# Redesigning a minibinder for acyl carrier protein

Target, acyl carrier protein: MKPTHAQIVSGIVQLVREATADWDLDLEDLGPDSKLVADLCFSSVDFVHLVASVEMRYGRKLQFEKLLIRDGAYRTELTVGELAQFVDDEYDHESQGPRPA

Starting binder: MDEWREFLESLMEIIRRIRRIIRRGRNDPSTREERRELISDFISEYTGDRKEVIEILEEFTDGEDFPRALLHIYLHIPR

Folding the sequences together gives this model.
Amino acid sequence: MKPTHAQIVSGIVQLVREATADWDLDLEDLGPDSKLVADLCFSSVDFVHLVASVEMRYGRKLQFEKLLIRDGAYRTELTVGELAQFVDDEYDHESQGPRPA
Amino acid sequence: MDEWREFLESLMEIIRRIRRIIRRGRNDPSTREERRELISDFISEYTGDRKEVIEILEEFTDGEDFPRALLHIYLHIPR
């Protein structure tokens, strides 16, 4: 069944810890307010890796263009909480199957 | 359904290799050939318009707009 919002946050936090396991980062404050670029030093490939990891973890295709493109431009920053909220909001929409965004 | 999952698994392996290269030094000249090889491997899985994808990935090799390039490719993969 659909995970709770708190479970989604915890799952994304775990994916971030796994993605940065070889990095010398202080992750004691990792939480919904953590910024992927400014706080966690994600580069572009780390960001793509994370969103693909989310899709693999939940077994769902999520329409990340809705999260990543605002007013015709790509976002340059994202928090853990924003990603979690997006997964929560879009969890059941994947049932529409593959399609262009 | 399994095509999408298999694609993601293949993509993740390529991305992991790219991540390891970037940790050694962003845009390190000693990894340029390996970065080009990884771009070629990525494109071999892509069935859409290769010219646009190649142009975007060449910015990755020498530029700083990689989030837009990889994201563009990820969103436009025919599935």

All structures and binding outcomes here were predicted by computer rather than measured.

## The face of helix 1

The first round combined E9W and M12N in the binder's helix 1. E9 had rested against the target's M56, and M12 against its H49, A52 and S53. With these mutations, the binder appeared to bind less tightly in the model, and no reliable pose emerged. A short, polar asparagine may cover that patch poorly, though the bulky tryptophan could also be responsible.

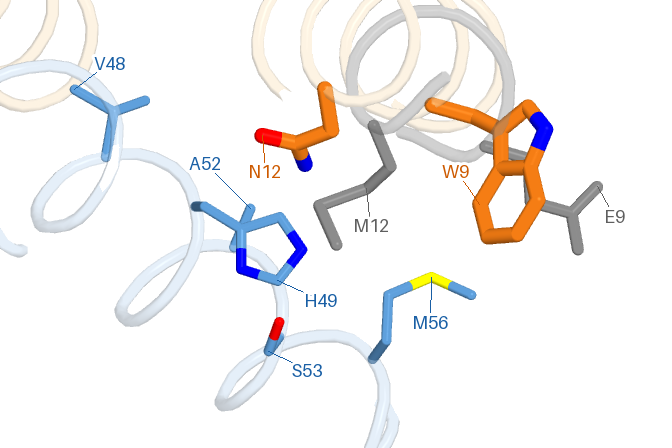
M12N and E9W overlaid on the earlier pose near target H49, A52, S53 and M56, with old side chains gray, new ones orange and target residues blue. The close-ups each come from a single predicted structure, whose polar contacts are dashed; the text follows the consensus of the predictions, so the two can differ.

## Helices 1 and 4 together

Next came W4F, where tryptophan had lain against target E55, G59, R60 and K61, and L75K in helix 4, where leucine had touched target E65. What the pair produced was weaker predicted binding. The pose was too uncertain to separate the effects of a smaller ring and a new charge.

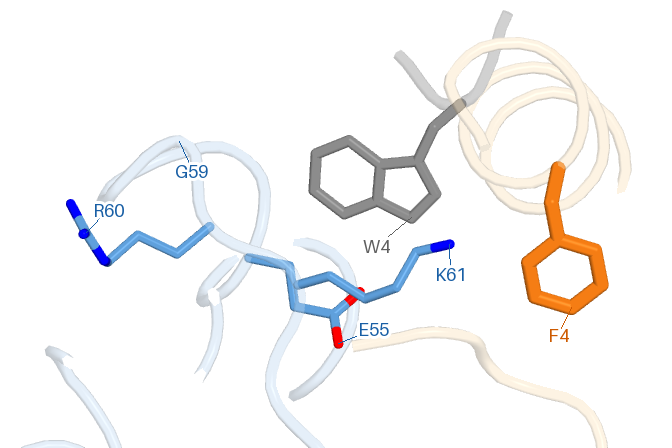
W4F superimposed on the earlier pose beside target E55, G59, R60 and K61.

Round 3 tried E9A, I18V, F66A and L70K. On the target, E9 had touched M56, I18 had met V45, F66 had grazed S44, and L70 had leaned on V45 and V48. The binder ended up binding worse in the prediction, without a dependable pose. Lysine beside valines is a plausible culprit, as is the lost nonpolar bulk.

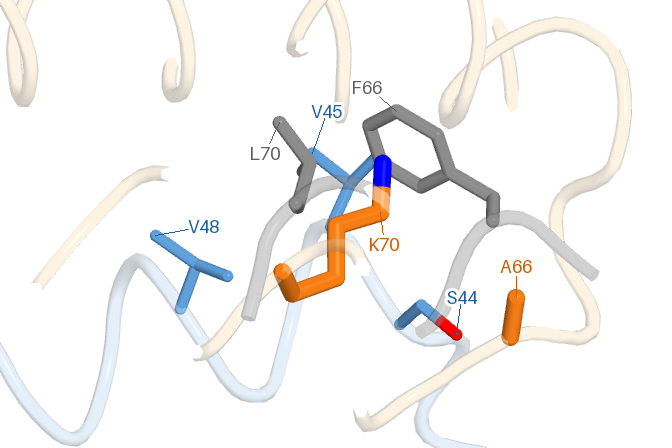
L70K and F66A with target S44, V45 and V48.

Round 4 brought M12Q, I18K, L70Y and R79K. The first three replaced residues contacting the target's V45-to-S53 stretch, while R79 had only brushed its K61. The target was predicted to find this binder a looser partner. Its placement was unclear, but adding polar groups to a largely greasy face may have hurt.

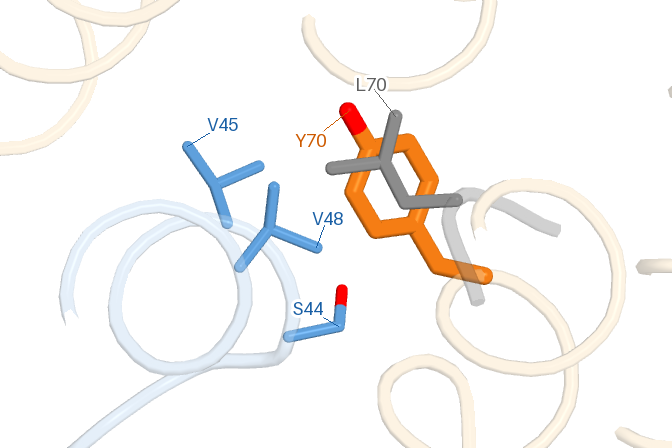
L70Y with target S44, V45 and V48.

Round 5 made E9P, I18L and L71M, at positions touching the target's M56, its V45, and its L68 and Y74, respectively. Introducing them left predicted affinity about unchanged, so the starting design remained the current lead. P9 let go of M56, L18 kept V45, and flexible M71 added target F47 and V48. Gains and losses may have cancelled.

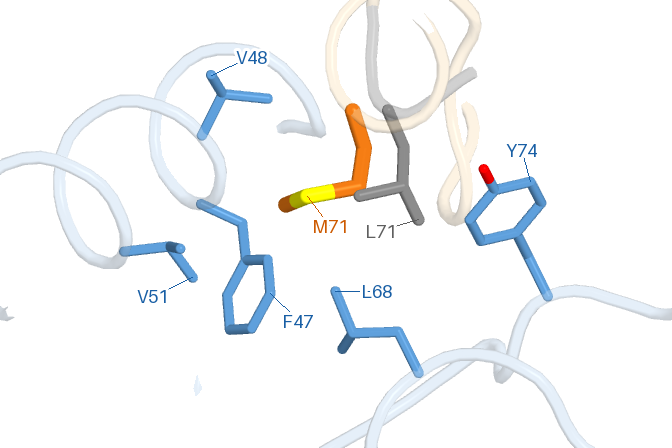
L71M among target F47, V48, V51, L68 and Y74.

## Around the target's S43 to H49

Round 6 combined L11F, I15V, I22E and P67M. L11 had made no lasting contact with the target, I15 had touched its V48 and H49, I22 its V45, and P67 its S44. With these mutations, predicted affinity rose, and all four entered the current lead.

F11 now reached target V48, V15 kept H49, and M67 spanned S44 and V45. Binder E22 and E64 hydrogen-bonded to target S43 and S44, respectively. Fuller coverage of the valines, with polar partners for the serines, probably helped, though no single mutation can take the credit.

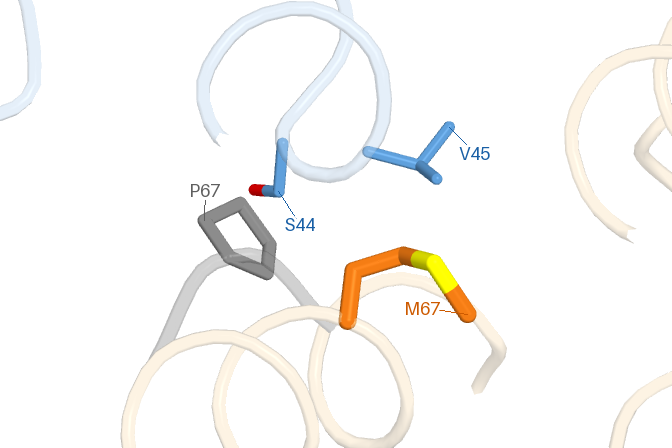
P67M beside target S44 and V45.

I18L and E22Q followed, altering a contact with target V45 and the hydrogen bond to target S43. With them, the modelled binder appeared to bind about as tightly, and neither was kept. L18 only skimmed V45, but Q22 preserved the hydrogen bond, suggesting that it needs no negative charge.

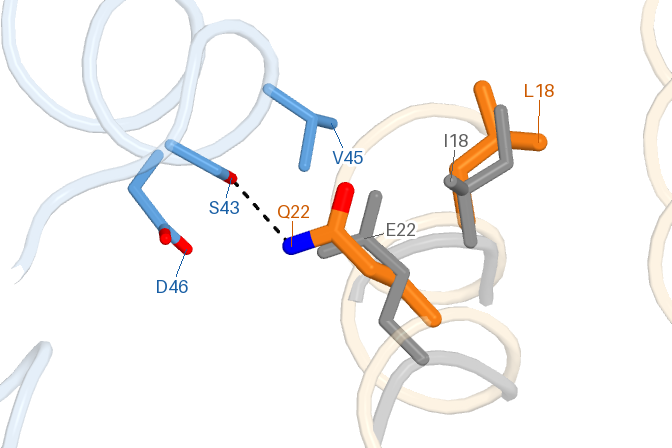
E22Q and I18L near target S43, V45 and D46.

## Helix 4 and the target's E55 and E65

Round 8 tried Y74K and L75M. The binder's Y74 had touched target A52 and hydrogen-bonded to E55, while L75 had rested on target F64 and E65. The result was essentially unaltered predicted binding, and the current lead stood. K74 formed a salt bridge with E55, perhaps substituting for the tyrosine's bond, while M75 lightly touched target K61, L62 and E65.

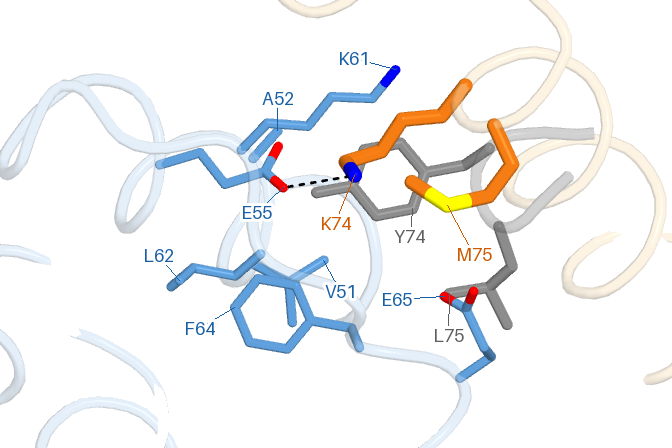
Y74K and L75M near target A52, E55, K61, L62, F64 and E65.

Round 9 changed the same positions with Y74V and L75H, adding R23N and E64R. R23 had formed a salt bridge with target D22, and E64 a hydrogen bond with target S44. This binder ended up binding far worse in the model, with no trustworthy pose. Valine cannot hydrogen-bond to E55 through its side chain, and disturbing several polar contacts together may have been too much.

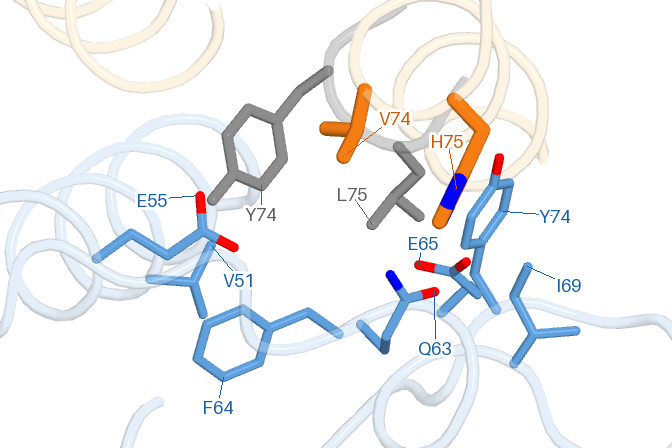
L75H and Y74V overlaid on the earlier pose near target V51, E55, F64 and E65.

## Beside the target's D46

Round 10 paired R19L with E22R. R19 had formed a salt bridge with target D46, hydrogen-bonded to the backbone of target A19, and lain against A19, V45 and H49. E22 had bonded to target S43. The target was predicted to find this variant a far looser partner. No clear pose was found, but leucine can make neither of R19's polar bonds, and a nearby arginine apparently did not compensate.

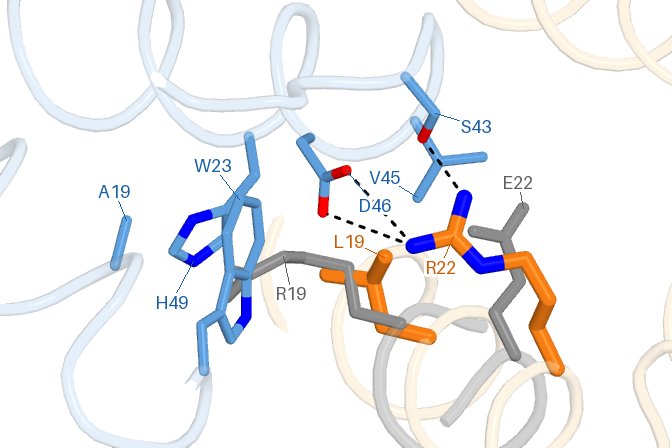
R19L and E22R near target A19, W23, S43, V45, D46 and H49.

R19T came next, with L70M, L71M and L75R. Those leucines had respectively grazed the target's V45, touched its V48 and Y74, and touched its F64 and E65. Introducing the set sharply decreased predicted affinity and left the pose unresolved. Threonine lacks arginine's reach and charge, again suggesting that R19 matters, although L75R or the methionines may share the blame.

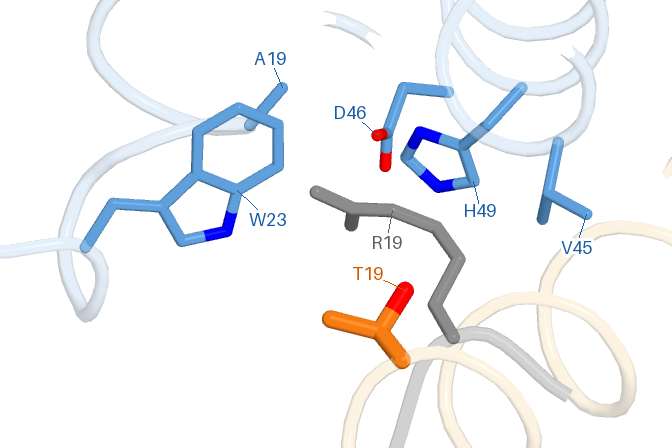
R19T near target A19, W23, V45, D46 and H49.

## Away from the contact surface

Round 12 made M1S at the binder's N-terminus, T31V in helix 2 and F66L in helix 4. None of the old residues consistently touched the target. With these mutations, computed affinity rose, and the variant became the current lead. The new residues made no steady contact either, so the interface does not explain the gain. An effect on the binder's own fold is possible.

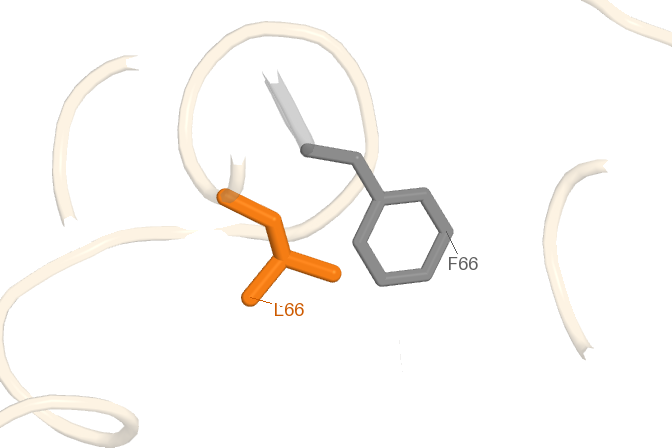
F66L, with no target residue close enough to draw.

## Along helix 1 and the neighboring helices

Round 13 tried E9D, F11A, V15I and E22M. On the target, F11 had covered V48 and A52, and V15 had touched H49, while E9 had just grazed M56, and E22 S43 and V45. The modelled binder appeared to bind less tightly. D9 still grazed M56 and I15 added V48, but A11 and M22 lost touch with the target. Removing the ring from that nonpolar patch is a likely contributor.

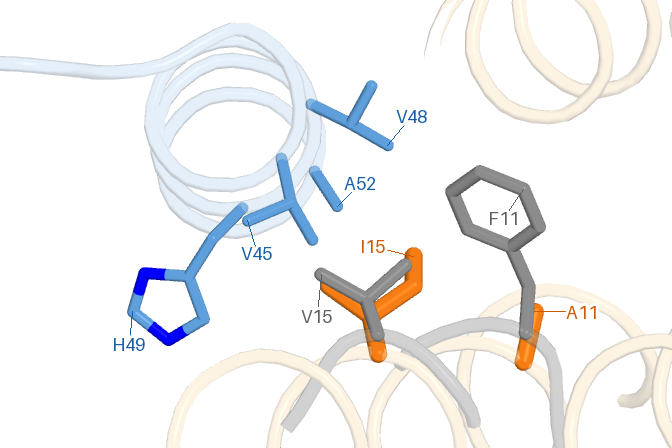
V15I and F11A near target V45, V48, H49 and A52.

Round 14 paired W4F with P78L. W4 still lay against target E55, G59, R60 and K61, while P78, at the end of helix 4, had no stable contact. What they produced was far tighter predicted binding, and both joined the current lead.

F4 kept R60 and K61, L78 brushed target R99, and binder R5 and E9 settled against target M56. The smaller ring may have let helix 1 shift, or removing proline may have steadied helix 4. W4F had also been in round 2's weaker variant, so its partner mutation or the surrounding sequence seems to matter.

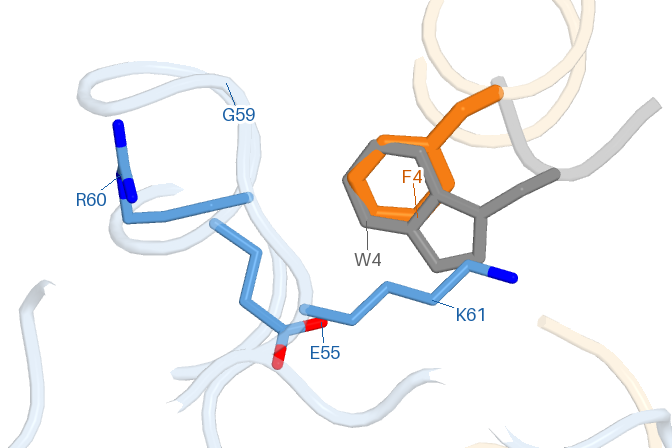
W4F beside target E55, G59, R60 and K61.

Round 15 combined I18L, at the contact with target V45, with T47L, at a helix 2 position that did not steadily touch the target. The binder ended up binding far worse in the prediction. L18 only skimmed V45 and L47 made no lasting contact. Binder R5 lost target M56, and E64 lost target S43 and its bond to the S44 backbone. Since I18L had appeared in two neutral variants, suspicion falls on T47L acting through the fold, though this is unproven.

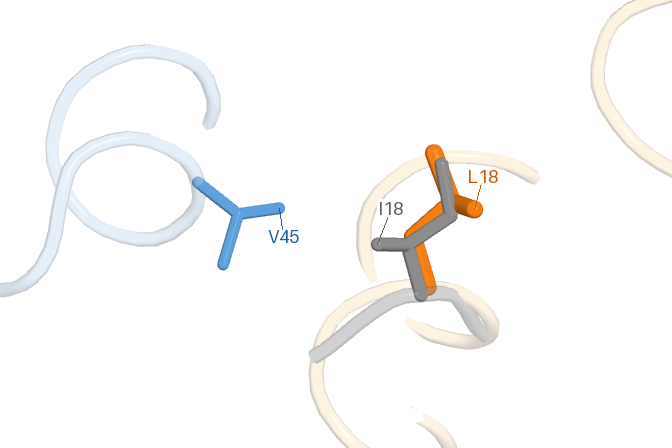
I18L beside target V45.

Round 16 made E22I, M67W, Y74F and I77V. E22 had touched target V45, M67 target S44 and V45, and I77 had brushed target R99. Binder Y74 had rested on target A52 and E55, hydrogen-bonding to the latter. The target was predicted to find this a much looser partner.

I22 kept V45, V77 lost contact, and W67 reached target F47 and V48 while bonding to S44 through its backbone. F74 touched target V51 and A52 but, lacking a hydroxyl, lost the E55 bond. Binder E64 also lost its bond to the S44 backbone. The added bulk probably could not repay those polar losses.

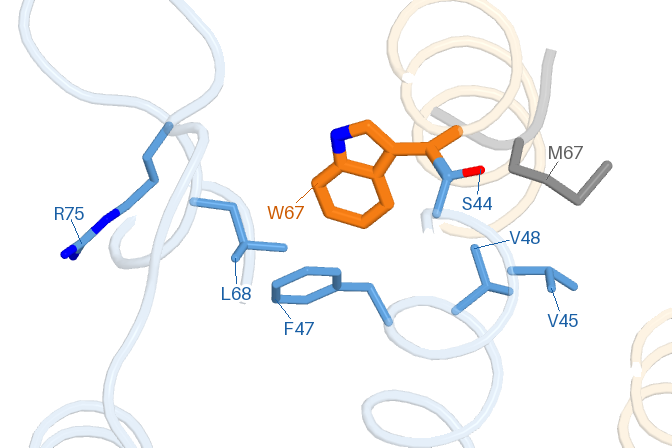
M67W near target S44, V45, F47 and V48.

## What this target wants

The best design came from round 14 and was predicted, with a confident interface, to bind far better than the start. It carried M1S, W4F, L11F, I15V, I22E, T31V, F66L, P67M and P78L.

Final binder: SDEFREFLESFMEIVRRIRRIERRGRNDPSVREERRELISDFISEYTGDRKEVIEILEEFTDGEDLMRALLHIYLHILR

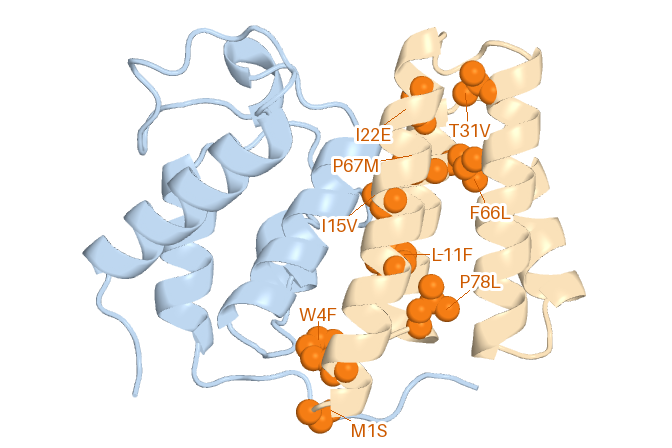
The final complex, with the target pale blue, the binder pale orange and side chains that differ from the start as orange spheres.

The predictions favor a nonpolar face over the target's V45, V48, A52 and M56, supplied by binder L8, F11, M12, V15, I18, M67 and L71. At its edges, binder F4 lies against target R60 and K61, and L75 against target F64.

They also favor polar partners around that face: binder R19 for target D46 and the A19 backbone, E64 for target S44, and a hydrogen-bond donor at binder position 74, tyrosine or lysine, for target E55. Binder R79 adds a salt bridge to E55.

Because mutations always came in groups, the warnings are tentative. The predictions argue against replacing the binder's R19, shrinking F11, putting polar groups at 12, 18, 70 or 75, and leaving the target's E55 without a donor at 74.